Side-chain substitutions in a minibinder against guanylate kinase

The target was guanylate kinase from Magnetobacterium, an enzyme that phosphorylates GMP to GDP. The site combined a helix, neighbouring strands and adjoining loops. All structures and outcomes here were computed, and no affinity was measured.

Target sequence: MRLHRGQLYIISAPSGTGKTTLSRRLLKGLPNIRESVSYTTRLPRAGETDKVDYIFVSVETFTEMLKNNAFIEYAQVHGNLYGTALATLQEVLSEGNDVLLDIDTQGARQIRNKHIKATSVFIIPPSIDALYQRLRKRNTESNEVIHRRVEKARDEVREGMLYDYIIVNDNLEQALMELSSIIMANRVRSNCIDRDWIEKTFNI

Starting binder, 79 residues: SQKEFIIQILRQLLQRVEEGEENKKNVPKVVMIIFEMYSDKGEDIFSEEIKNELIEGVGQNREGIIEALKRMLRIVEEQ

The binder's first helix faced the target's strand residues Y74 to Q76, N80 and L81, along with loop residue T41. Its second helix lay along the target helix running from V59 to K67. Each candidate was compared with the parent sequence, meaning the best design up to that point.

The K29R variant was predicted to engage the target about as strongly as the parent sequence. On the binder's second helix, lysine had rested against target E60; arginine kept that contact and added salt bridges to E60 and E64. Exposed ion pairs compete with water, which may be why they brought no clear gain.

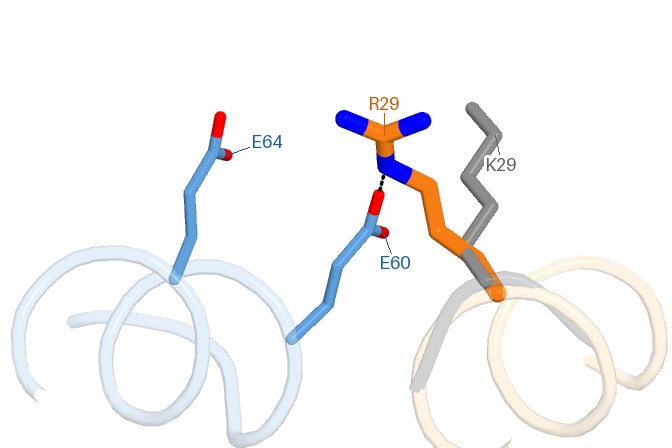
K29R beside target E60 and E64, with the old side chain gray, the new one orange and target residues blue. Dashes in these pictures mark polar contacts in a single prediction; the text goes by what most predictions agree on, which may be fewer bonds.

I9Y was flagged as probably far looser than the parent sequence. Isoleucine on the first helix had packed against target T63 and L81, whereas the tyrosine variant could not be placed reliably. A large polar ring presumably fitted this space poorly.

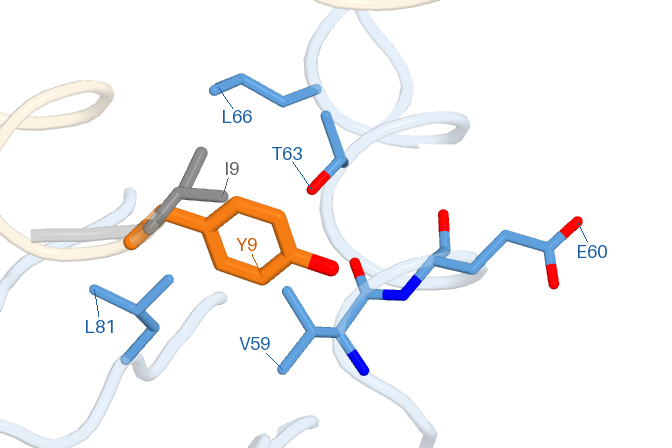
I9Y overlaid on the parent pose, near target V59, T63, L66 and L81.

Introducing Q12L increased the predicted affinity. Glutamine on the first helix had hydrogen-bonded to target T41 and N80 and touched V59. Leucine gave up those bonds and packed on T41 and V59, while binder F5 gained contact with L81 and binder R16 bonded to N80. Burying a nonpolar side chain here seems to have been worth more than glutamine's bonds. This became the parent sequence.

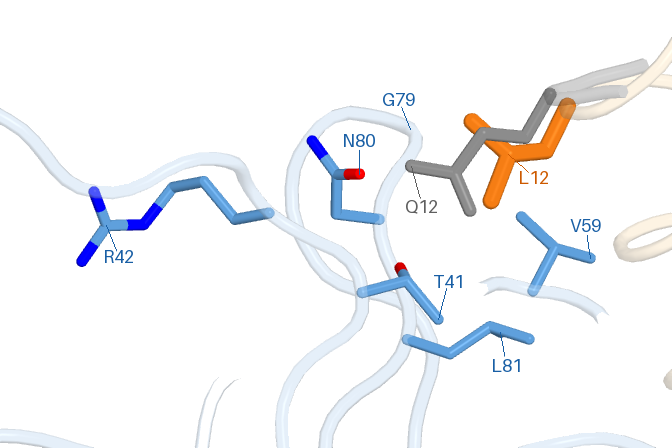
Q12L among target T41, V59, N80 and L81.

All told, R16E was expected to bind more weakly. Arginine, further along the first helix, had donated hydrogen bonds to target N80 and the T41 backbone. Glutamate only grazed V59, and binder L12 and V30 lost some packing, although F5 and Q8 found new contacts. A negative charge may be unwelcome beside the oxygens that had accepted those bonds.

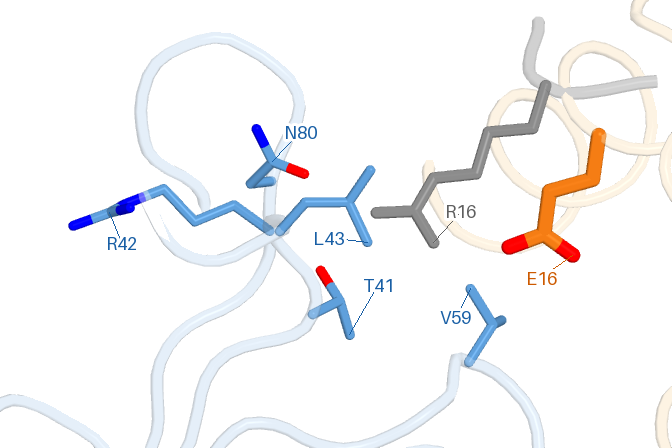
R16E near target T41, R42, V59 and N80.

Together, F5M, R16V, V30H and D40L seemed to hurt predicted binding badly. No dependable pose emerged. The set altered the binder's aromatic contact with target L66, Y74 and L81 and its packing on V59 and E60, and removed the side chains that bonded to T41, N80 and K67. No single cause could be separated out.

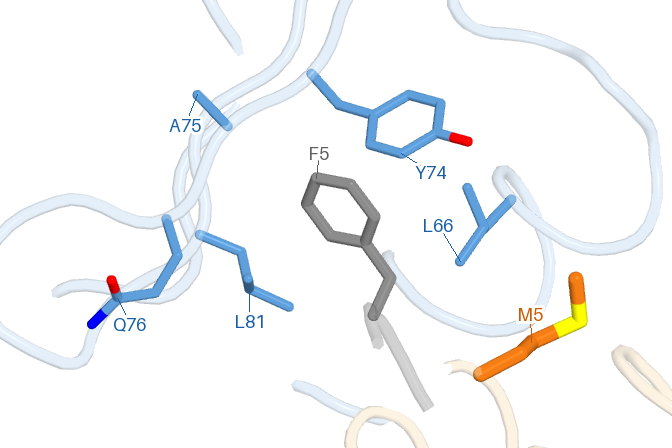
F5M superposed on the parent pose, with target L66, Y74 and L81.

The affinity of the variant with Q2L, Q8D, N26S and M37I was estimated to be higher than the parent's. Leucine at binder position 2 reached target L66, where glutamine had made no steady contact. D8 still lay against Q76, S26 still only brushed E60, and I37 kept methionine's contact with K67 but lost L66. The new hydrophobic contact at position 2 is a plausible contributor, though it was not isolated. All four were carried forward.

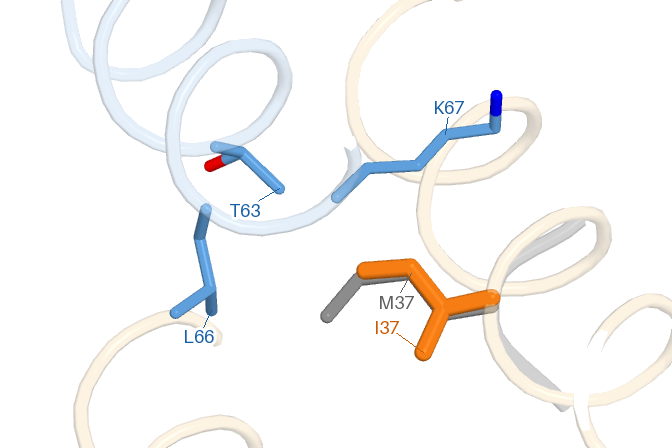
M37I facing target T63, L66 and K67.

The variant with I9Q, K29H, I33K and I34M was predicted to engage the target far less strongly, and its placement was uncertain. Binder I33 had lain across target T63, E64 and K67, so lysine there might have been repelled by K67. The set also made position 9 polar, shortened the side chain facing E60 and replaced a residue that skimmed T63.

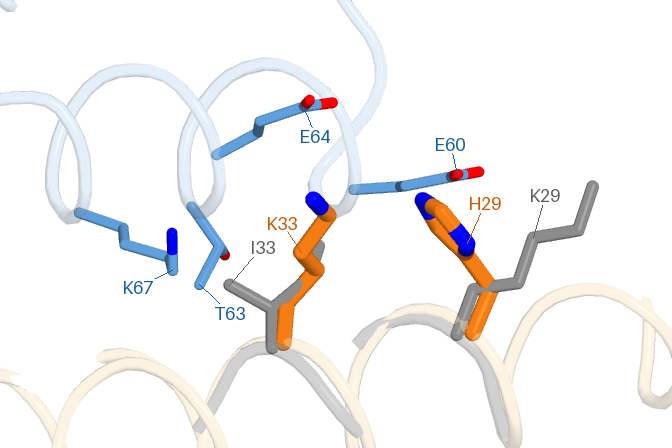
I33K and K29H laid onto the parent pose, opposite target E60, T63, E64 and K67.

The combination of K29R, V30T, Y38F and K41R was flagged as probably tighter. Binder R29 added a salt bridge to target E60, while T30 kept valine's contact with T63 but not those with V59 and E60. Positions 38 and 41 had no steady contact before or after. Elsewhere, binder F5, L13 and S26 settled against Q76, V59 and E60, respectively. Since K29R alone had made little difference, a small repositioning of the helices may explain the gain. This became the parent sequence.

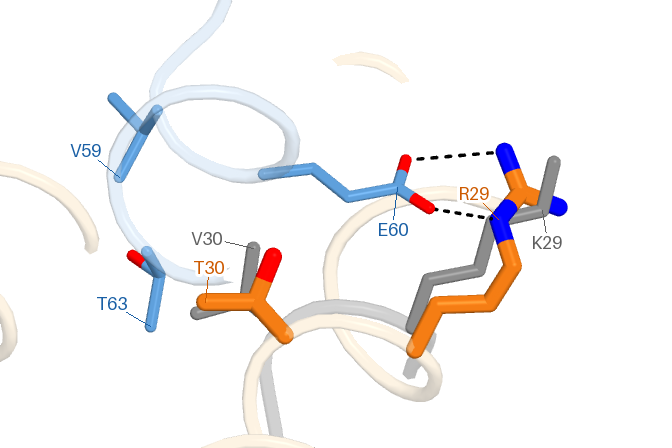
V30T and K29R alongside target V59, E60 and T63.

Introducing L2G, R16Q, I33M and E36P sharply decreased the predicted affinity and left no trustworthy pose. Glycine removed the side chain touching target L66, and proline removed a salt bridge partner of K67, on top of changes facing T41 and T63. Both residues also tend to destabilize helices, so the binder's own fold may have suffered.

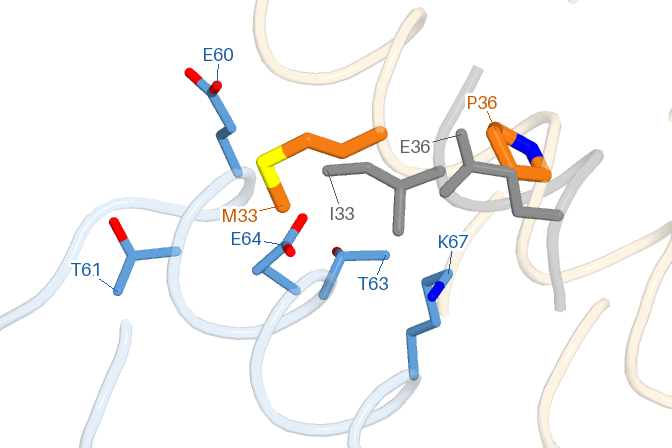
I33M and E36P overlaid on the parent pose, near target T63, E64 and K67.

Overall, the variant with F5R, I9V, I34R and D40L was expected to bind much more weakly. It had no reliable pose. Binder F5 had been nestled among target F62, L66, Y74, A75, Q76 and L81, a largely nonpolar patch that would probably accommodate a charge poorly. The lost salt bridge to K67 and the changes at positions 9 and 34, both lightly touching T63, could also have contributed.

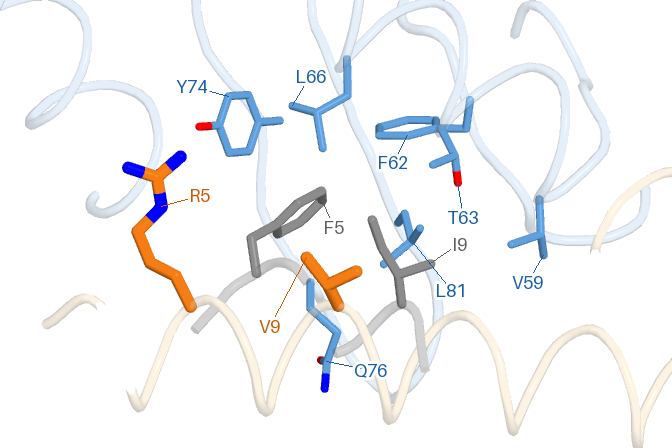
F5R and I9V superposed on the parent pose, with target F62, L66, Y74 and L81.

L2D, L12K, I34L and D40M together appeared very damaging to predicted binding, and the model could not settle on a placement. Charges replaced the binder leucines that had packed on target L66 and on T41, V59 and L81, and burying them would likely be costly. Position 40 also lost its ability to pair with K67.

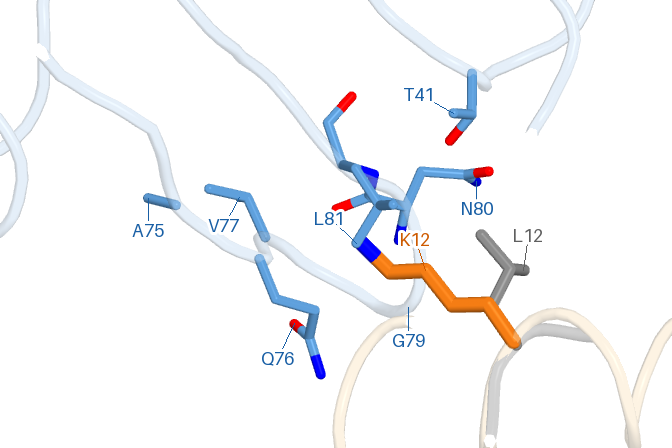
L12K laid onto the parent pose, near target T41, N80 and L81.

The R16Q variant's affinity was estimated to be close to the parent's. Glutamine lost the hydrogen bonds to target T41 and N80 and only grazed V59, while binder S26 traded packing on E60 for a hydrogen bond. Arginine's bonds therefore looked dispensable, suggesting that R16E had suffered from its negative charge. The parent kept R16.

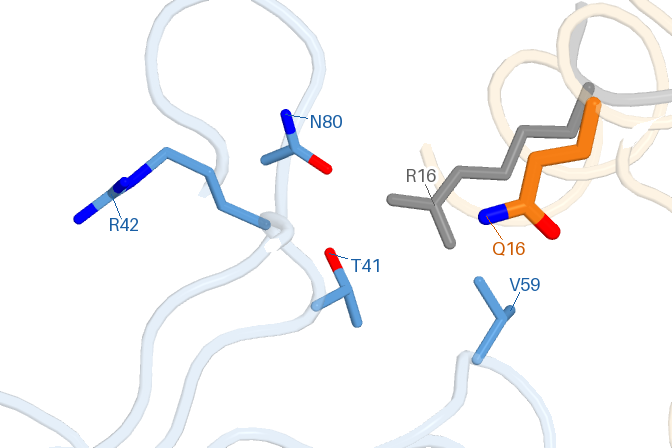
R16Q near target T41, R42, V59 and N80.

The variant with I9D, L13A, R29K and E36S was predicted to engage the target far more weakly, with no credible pose. Aspartate put a charge where binder I9 had lightly touched target V59, T63, L66 and L81, a likely liability. Alanine also trimmed the side chain resting on V59, and serine could not form a salt bridge with K67.

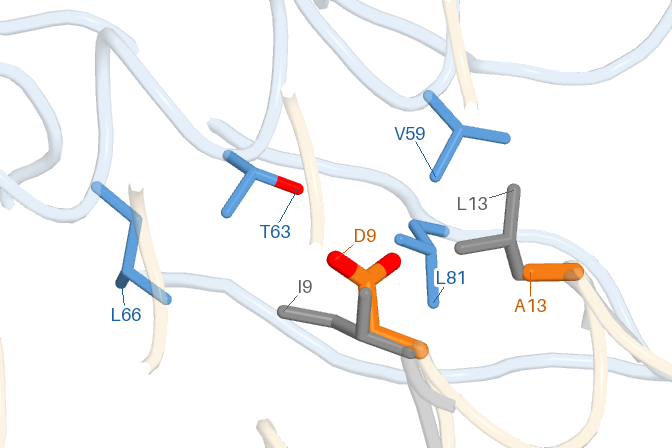
I9D and L13A overlaid on the parent pose, facing target V59, T63, L66 and L81.

The set R16K, R29Y, I33Y and E36R was flagged as probably much looser. Binder K16 kept the bond to the target's T41 backbone but not to N80. Y29 touched E60 without a salt bridge, and Y33 retained isoleucine's contacts while adding a hydrogen bond to E64. R36 placed a positive charge beside K67, where glutamate had paired with it. That repulsion is a reasonable suspect, although the tyrosines may share the blame.

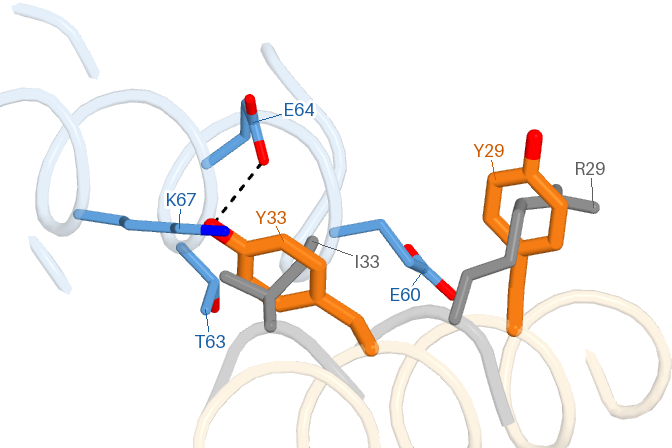
I33Y and R29Y against target E60, T63, E64 and K67.

Introducing L2V, R29S, E36Q and I37L decreased the predicted affinity. Binder V2 lost target L66 and barely reached Y74, though L37 picked up L66 alongside K67. S29 and Q36 still touched E60 and K67, respectively, but both salt bridges were gone, with only a serine hydrogen bond to E60 in exchange. Reduced reach and weaker charge pairing may have added up.

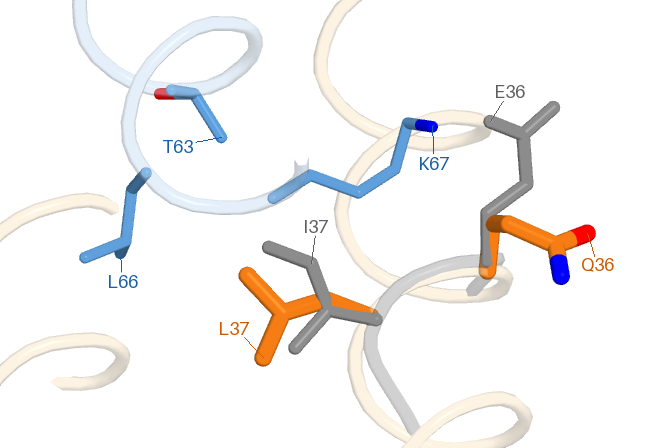
I37L and E36Q beside target T63, L66 and K67.

On balance, E4N was expected to bind no differently. Neither side chain at this first-helix position made steady contact with the target, and the loss of binder L13's contact with V59 had no evident cost. It was not carried forward.

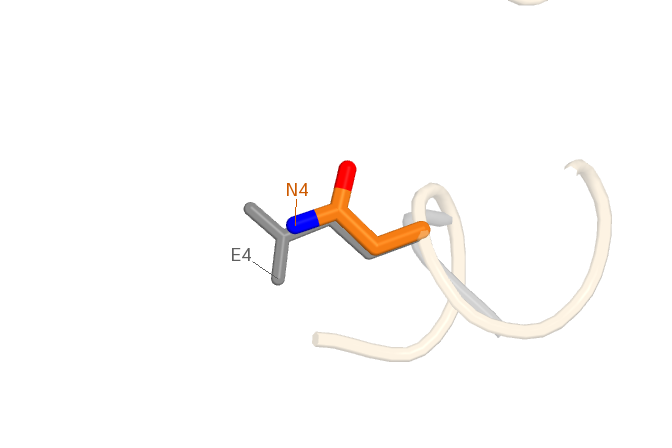
E4N, with no target residue close enough to be drawn.

F5M, S26K, R29N and I37Y in combination seemed to weaken predicted binding greatly. Binder M5 kept target L66, Y74, A75 and L81 but lost F62 and Q76. K26 drew back from E60, N29 exchanged its salt bridge there for a hydrogen bond, and Y37 stayed on K67. Added packing by binder L2 and I9 did not compensate. Methionine may have filled the patch less well than phenylalanine, but it was never tested alone.

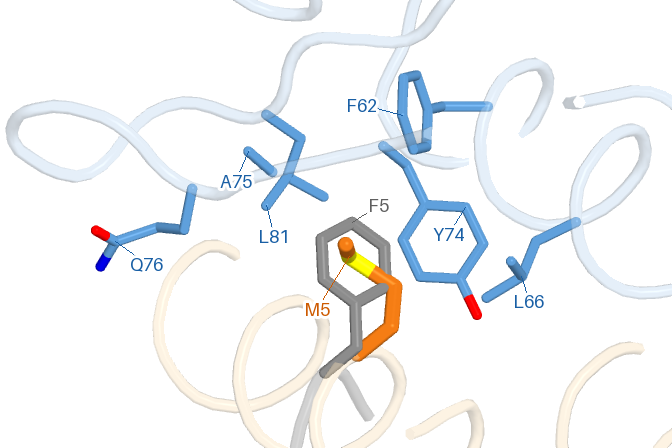
F5M among target F62, L66, Y74, A75, Q76 and L81.

The best design carried Q2L, Q8D, Q12L, N26S, K29R, V30T, M37I, Y38F and K41R. It had a confidently modelled interface and was predicted to bind far better than the starting binder.

Final sequence: SLKEFIIDILRLLLQRVEEGEENKKSVPRTVMIIFEIFSDRGEDIFSEEIKNELIEGVGQNREGIIEALKRMLRIVEEQ

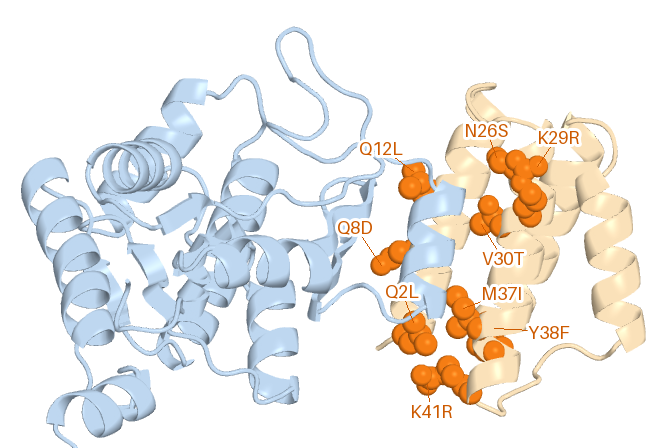
The final complex, with the target pale blue, the binder pale orange and side chains that differ from the start as orange spheres.

The predictions favored a nonpolar face on the binder's first helix: leucine at 2 against target L66, phenylalanine at 5 in the patch around Y74, isoleucine at 9 near T63 and L81, and leucine at 12 against T41, V59 and L81. Single substitutions supported leucine over glutamine at 12 and argued strongly against tyrosine at 9. Position 16 accepted arginine or glutamine, while glutamate was disfavored.

On the second helix, they favored isoleucine at 33 and 37 along the target helix, a basic residue at 29 facing E60, and acidic residues at 36 and 40 flanking K67. These preferences rested mostly on combined substitutions and are less certain. The features to avoid, by the same predictions, were charges on the nonpolar face, a bulky ring at 9, a positive charge beside target K67, and glycine or proline at helical contact positions.